The target is an RCK C-terminal domain-containing protein from Candidatus Bathyarchaeota archaeon. Its site spans helix, strands and loops, with hydrophobic surface alongside polar and charged residues.

Target sequence: MVLRDIEPHPVLNLAIKAAEETVAQACVTEGSPLVGKTLKEARVQDNTGMWVQVIKRGGKTLRPKGDSRIQNGDVLIASGYSKGVESFKKLASPEQTCQIEE

The starting binder is an antibody Fv: VH: EVQLVQSGAEVKKPGASVKVSCEASGYTFYRHYINWVRQATGQGPEWMGWMLLILDLTGYAQKFQGRVTLTGDTSISTAYMELSSLRSEDTAVYYCAREKREFFSGYDSAFDLWGRGTLVTVSS VL: DIVMTQSPSILSASVGDRVTITCRASQTIDDDLAWYQQKPAEAPKLLIYKVDELQSGVPSRFSGSGSGTEFTLTISSLQPDDFGIYYCQQSYSEEWNFGQGTKVEIK

Structure prediction before any mutation:
Amino acid sequence: MVLRDIEPHPVLNLAIKAAEETVAQACVTEGSPLVGKTLKEARVQDNTGMWVQVIKRGGKTLRPKGDSRIQNGDVLIASGYSKGVESFKKLASPEQTCQIEE
Amino acid sequence: EVQLVQSGAEVKKPGASVKVSCEASGYTFYRHYINWVRQATGQGPEWMGWMLLILDLTGYAQKFQGRVTLTGDTSISTAYMELSSLRSEDTAVYYCAREKREFFSGYDSAFDLWGRGTLVTVSS
Amino acid sequence: DIVMTQSPSILSASVGDRVTITCRASQTIDDDLAWYQQKPAEAPKLLIYKVDELQSGVPSRFSGSGSGTEFTLTISSLQPDDFGIYYCQQSYSEEWNFGQGTKVEIK
Repeated sequence: MVLRDIEPHPVLNLAIKAAEETVAQACVTEGSPLVGKTLKEARVQDNTGMWVQVIKRGGKTLRPKGDSRIQNGDVLIASGYSKGVESFKKLASPEQTCQIEE
Repeated sequence: EVQLVQSGAEVKKPGASVKVSCEASGYTFYRHYINWVRQATGQGPEWMGWMLLILDLTGYAQKFQGRVTLTGDTSISTAYMELSSLRSEDTAVYYCAREKREFFSGYDSAFDLWGRGTLVTVSS
Repeated sequence: DIVMTQSPSILSASVGDRVTITCRASQTIDDDLAWYQQKPAEAPKLLIYKVDELQSGVPSRFSGSGSGTEFTLTISSLQPDDFGIYYCQQSYSEEWNFGQGTKVEIK
């Protein structure tokens, strides 16, 4: 699966970078420990410093809650601290089977 | 002063389109989702959709899918709602509303700031 | 679609009365419920979010309770400023429906 990388609106990038904040996306693959967990159970923010803000699933853009259950094939769009991006991506796709489309 | 200032009342004919603006001031506009809600006289509010300006993402209520378009202009802290193929049933006050939730903080989705509303009247 | 049903539709009360408004969801919405007050010719104003969290600046005589499918808004001692229409709203699903409203009017 190939996903486009996501970027904040260009005029806003400088303010986001100054705050050491970022937006990242990751696909959830079958081997991910996230599959079948709610966002509360997964503790993504506690473990990575990233908040899952949007889930893309089956062509829909979903606004998740803490009780939202993560599924294989989900694309998670998260915001948070830049230093959390790599751990966030590894949590969603530990076997690196997902590609991001430009 | 924290506020949402909406454009003025509109009178339209059936089949036309209307574009309502919502200008934010006094807070970090791009960090919040903006929602649109309409209310016909004597009825409860009706949610139309949300927009997250920082990522140019939108979600629409199924009832309005295909007729409503939400856009924004970060340079002037303004959100827009355009409703096409207007019918008499679209006569209502249209509100923009800010979600309490900030994009980077994970707050709840309730609407803690509202514009004063824009009356759109559709009549032949 | 989640249907939000409020009761009563109209509530006549006097200053000082304890007032309770009920909101029922057609399916569970967990704690994703907010309450709004709307006065004539004004936009709705947020009172309570997440069932029981009081919005900043809202008097403590307002309180909320409930879970799952049944929720209540209580005004412990009704004041003149509290007459108006009250709406609940769910944000659990992809369709963020409001209730039909409860009008609180002077007896």

All structures and binding effects here are computed predictions, not experimental results. Numbering is sequential along each chain. Binder residues are labelled heavy or light, and unlabelled residues belong to the target. Each mutant is made from and compared with the baseline, the best design so far.

The first mutant combines heavy Arg31→Asn, heavy Leu57→Phe and light Trp96→Glu, and it scores level with the baseline. In CDR-H2, heavy Phe57 rests against Val54, Lys56, Thr61 and Ile77, a surface the leucine hardly reaches. Light Glu96 replaces packing on Arg63 with salt bridges to Arg63 and Lys65. However, heavy Asn31 loses the salt bridge to Glu21, so gains and losses may cancel. The starting design remains the baseline.

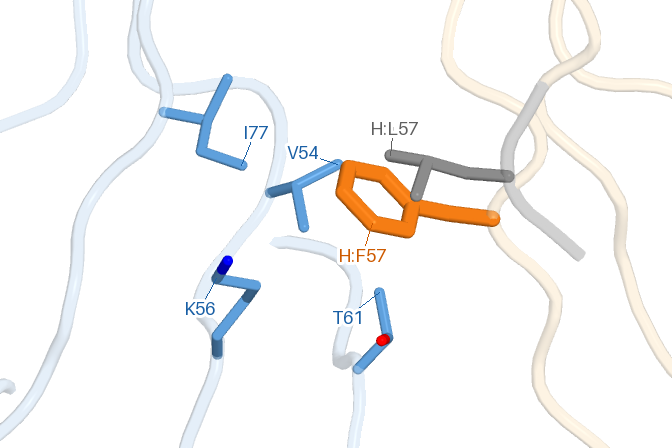
Heavy Leu57→Phe with Val54, Lys56, Thr61 and Ile77, showing the old side chain in gray, the new in orange and target residues in blue. Dashes in these pictures mark polar contacts in a single prediction; only those that persist from model to model count as bonds in the text.

Heavy Phe104→Trp, in CDR-H3, is predicted to be harmless but no improvement. Phenylalanine lies against Glu21 and Ser79, whereas the bulkier tryptophan meets Lys40 in a different binding pose. Similar outcomes can hide different interfaces.

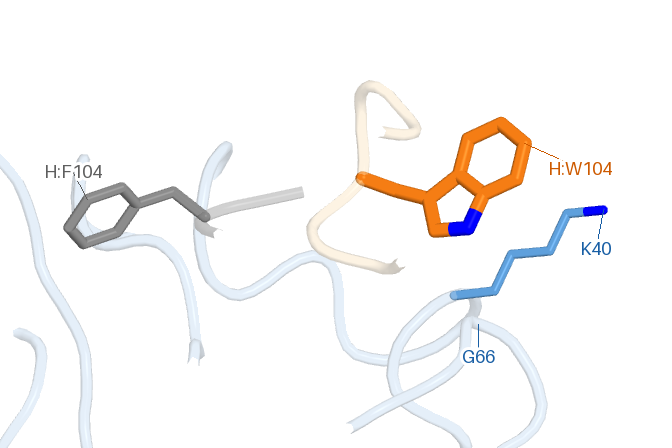
Heavy Phe104→Trp with Lys40 and Gly66, the old binder overlaid on the new pose.

Pairing heavy Arg101→Leu with light Tyr92→Val leaves predicted binding about the same. The arginine hydrogen-bonds to Gln53 but sits near the similarly charged Arg63. Leucine gives up both the bond and the likely repulsion, and contacts Trp51 as the pose shifts. Light residue 92 only grazes Lys65 either way.

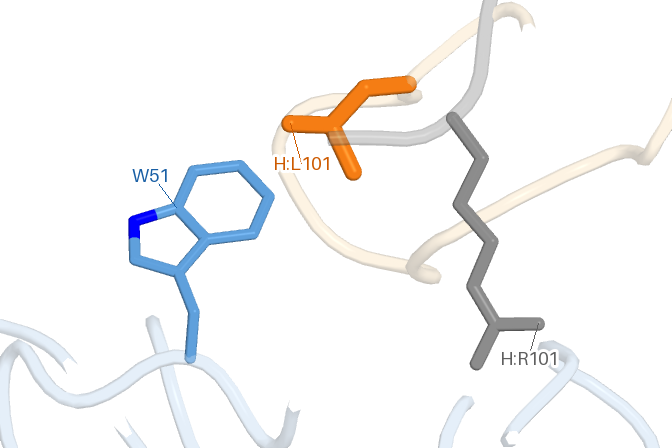
Heavy Arg101→Leu with Trp51, the old binder overlaid on the new pose.

A mutant carrying heavy Leu55→Ile, heavy Phe104→Leu and light Ser91→Pro scores on a par with the baseline. In a shifted pose, heavy Ile55 keeps Val23 and exchanges Ile6 for Val54 and Ile77. Heavy Leu104 finds no stable partner, and light Pro91 loses a backbone hydrogen bond to Lys65. New hydrogen bonds from heavy Tyr33 to Gln53 and Arg63 may compensate.

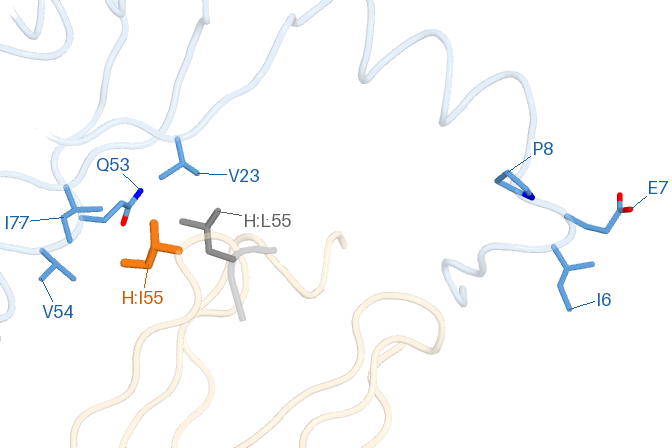
Heavy Leu55→Ile with Ile6, Val23, Val54 and Ile77.

Together, heavy Trp50→Arg, heavy Ile54→Leu, heavy Ser105→Tyr and light Tyr92→Trp are predicted to diminish binding greatly. No reliable pose emerges, so only the old contacts offer clues. Heavy Trp50 normally lies against Thr61 and Arg63, where an arginine could be repelled. Heavy Ile54 fits against the helix at Leu12 and Ile16, where different branching could matter. No single mutation can be blamed.

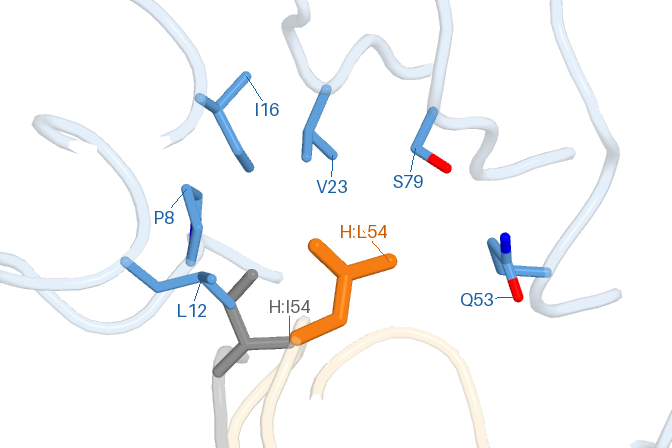
Heavy Ile54→Leu with Pro8, Leu12, Ile16 and Val23.

With heavy Leu53→His, heavy Phe104→His and light Ser91→Tyr, predicted binding is essentially unchanged. Heavy residue 53 has no lasting contact in either form, heavy His104 leaves Glu21 and Ser79, and light Tyr91 loses the backbone bond to Lys65. The shifted pose brings heavy Ile54 onto Val23 and heavy Leu55 onto Ile77, perhaps making up the difference.

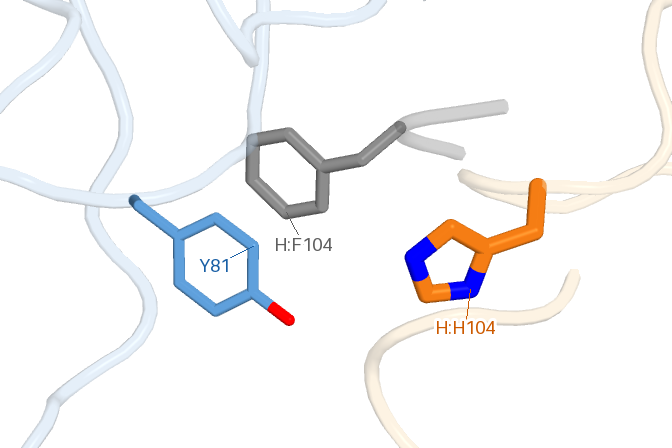
Heavy Phe104→His with Tyr81, the old binder overlaid on the new pose.

The combination of heavy Tyr33→Arg, heavy Arg101→Lys, heavy Ser105→Gly and light Tyr92→Leu is predicted to be harmful. Its pose is too uncertain to read. Again an aromatic ring beside Arg63, here heavy Tyr33, becomes a positive charge. Repulsion is plausible, although the other mutations may contribute.

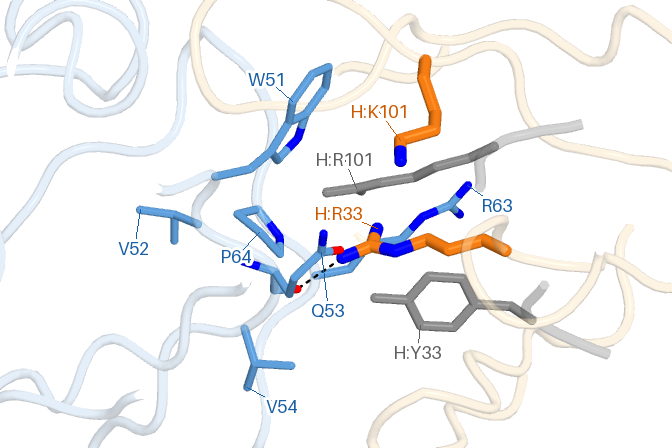
Heavy Tyr33→Arg and heavy Arg101→Lys with Trp51, Gln53, Val54 and Arg63.

Light Asp32→Tyr, in CDR-L1, scores about even with the baseline. Aspartate only brushes Lys65, while tyrosine packs against it and hydrogen-bonds to the Gly66 backbone. Added contacts do not guarantee a better prediction.

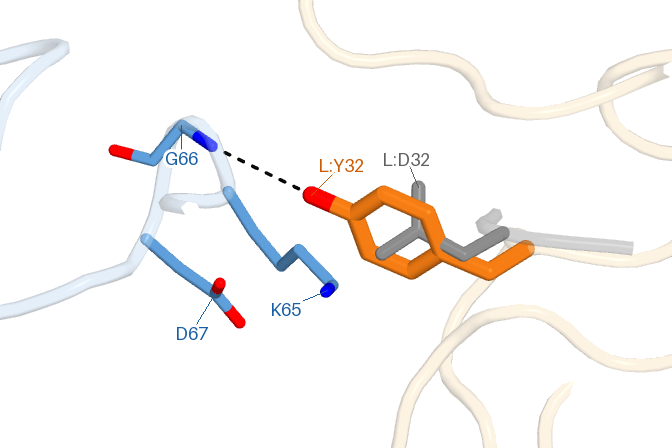
Light Asp32→Tyr with Lys65, Gly66 and Asp67.

Heavy Glu99→Asp, in CDR-H3, is predicted to be neutral. The shorter acid keeps the salt bridge to Arg63, suggesting that either length serves here.

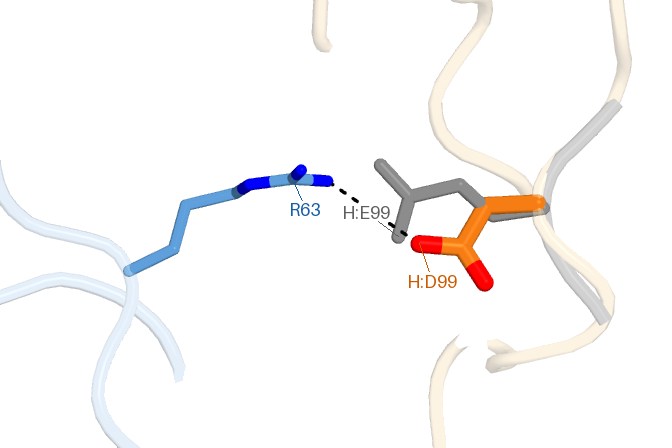
Heavy Glu99→Asp with Arg63.

The mutant with heavy Trp50→Asn and heavy Ser109→His scores below the baseline, which is still the starting design. The small, polar asparagine does not reproduce the ring's packing on Thr61 and Arg63, and histidine loses the serine's hydrogen bond to Lys65. The binder adopts a different pose, and either loss could be responsible.

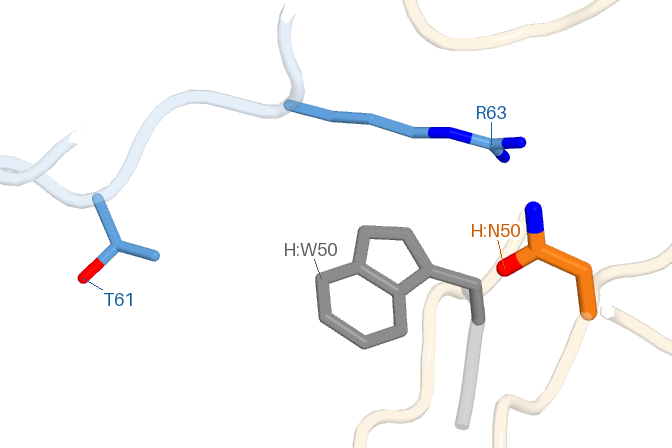
Heavy Trp50→Asn with Thr61 and Arg63.

Heavy Tyr33→Phe, in CDR-H1, is predicted to boost binding and becomes the baseline. The ring stays on Arg63 and now also meets Val54. Only a hydroxyl is removed, so a less polar ring probably settles better beside the valine.

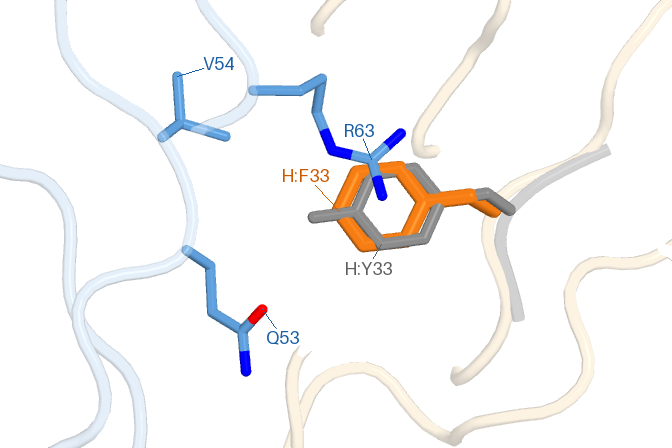
Heavy Tyr33→Phe with Gln53, Val54 and Arg63.

Heavy Phe33→Tyr, heavy Ile54→Val, heavy Phe103→Leu and heavy Phe104→Tyr are jointly predicted to diminish binding, and are dropped. Besides undoing the previous gain, this mutant shifts the pose. Heavy Val54 loses Pro8, Leu12, Ile16 and a backbone bond to His9. Heavy residues 103 and 104 both leave Val23 and Ser79, the tyrosine moving to Arg43 and Asp46. Lost hydrophobic packing is a likely cost.

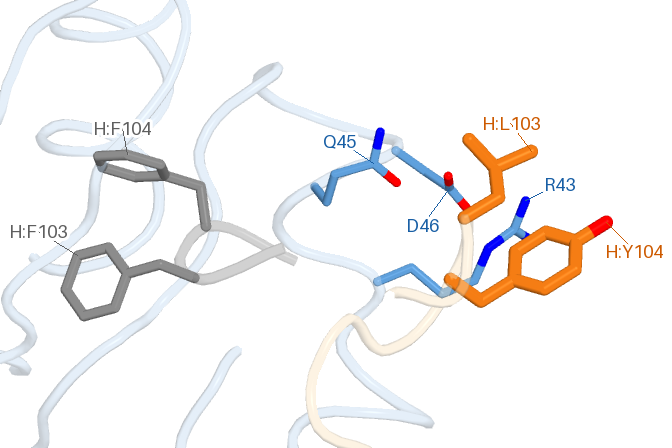
Heavy Phe104→Tyr and heavy Phe103→Leu with Arg43, Gln45 and Asp46, the old binder overlaid on the new pose.

Heavy Phe33→Gly with light Asp30→Asn scores above the baseline and replaces it. Glycine gives up the packing on Val54 and Arg63, though heavy Leu52 now contacts Arg63. In CDR-L1, an acid close to Asp67 becomes an amide that hydrogen-bonds to it. Relieving that repulsion may outweigh losing the ring, but neither mutation is tested alone.

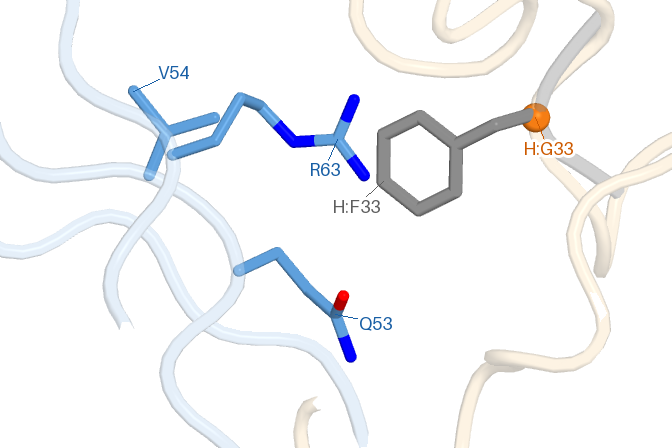
Heavy Phe33→Gly with Gln53, Val54 and Arg63.

The set of heavy Phe103→Ile, heavy Tyr107→Pro, light Ser91→Asp and light Tyr92→Lys is predicted to be helpful and is carried forward. Heavy Ile103 retains Ser79 and adds a backbone hydrogen bond to Gln53, while heavy Pro107 keeps Lys65 but releases Leu39 and Gly66. In CDR-L3, light Asp91 adds a salt bridge to Lys65, and light Lys92 forms one with Asp67. This charge matching is an attractive explanation, though the gain belongs to the whole set.

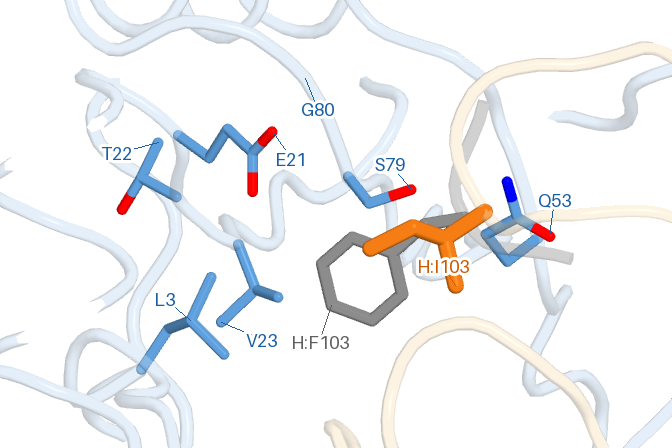
Heavy Phe103→Ile with Val23, Gln53 and Ser79.

Combining heavy Gly33→Phe, heavy Ile34→Met and heavy Asp108→Gly is predicted to boost binding, and all three are kept. The restored ring covers Gln53, Val54 and Arg63. Heavy Met34 makes no stable target contact, and heavy Gly108 only skims Gln53 and Arg63. Nearby, heavy Trp50 gains Val54, heavy Leu57 gains Lys56 and Thr61, and heavy Arg101 no longer crowds Arg63. The ring plausibly contributes, but indirect effects of the other mutations cannot be excluded.

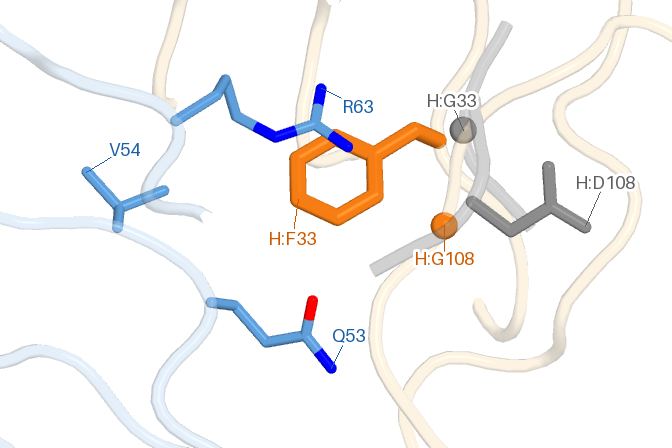
Heavy Gly33→Phe and heavy Asp108→Gly with Gln53, Val54 and Arg63.

This last mutant is the best design overall, scoring far above the start with a confidently predicted interface. It carries heavy Tyr33→Phe, Ile34→Met, Phe103→Ile, Tyr107→Pro and Asp108→Gly, together with light Asp30→Asn, Ser91→Asp and Tyr92→Lys.

Final sequence: VH: EVQLVQSGAEVKKPGASVKVSCEASGYTFYRHFMNWVRQATGQGPEWMGWMLLILDLTGYAQKFQGRVTLTGDTSISTAYMELSSLRSEDTAVYYCAREKREIFSGPGSAFDLWGRGTLVTVSS VL: DIVMTQSPSILSASVGDRVTITCRASQTINDDLAWYQQKPAEAPKLLIYKVDELQSGVPSRFSGSGSGTEFTLTISSLQPDDFGIYYCQQDKSEEWNFGQGTKVEIK

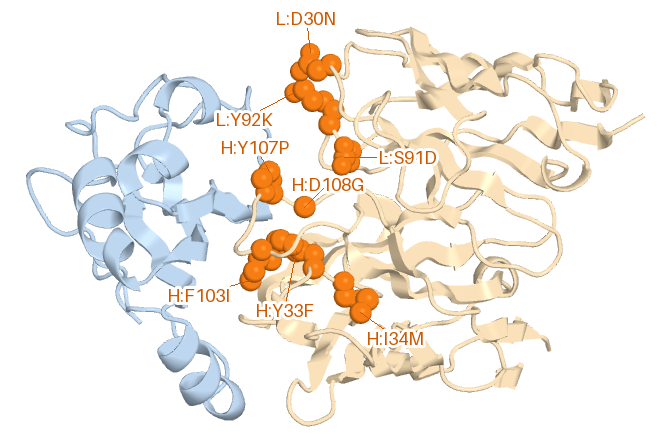
The final complex, with the target in pale blue, the binder in pale orange and side chains that differ from the start as orange spheres.

Against this target, the predictions favor hydrophobic packing bordered by matched charges. Around Val54 and Arg63, they favor aromatic rings at heavy 33 and 50, with phenylalanine preferred to tyrosine at heavy 33, and accept either acid at heavy 99. Aliphatic side chains at heavy 54 and 55 cover Ile6, Ile16 and Val23. Heavy 103 holds Gln53 and Ser79 through its backbone and need not be aromatic, while heavy 104 tolerates several side chains, though the pose moves. Facing Lys65 and Asp67, the favored arrangement is a neutral amide at light 30, an acid at light 91 and a base at light 92.

The warnings all come from combined mutations, so they are less certain. The predictions disfavor arginine at heavy 33 or 50, a small polar residue in place of heavy Trp50, and disturbing the packing of heavy 54, 103 and 104 all at once.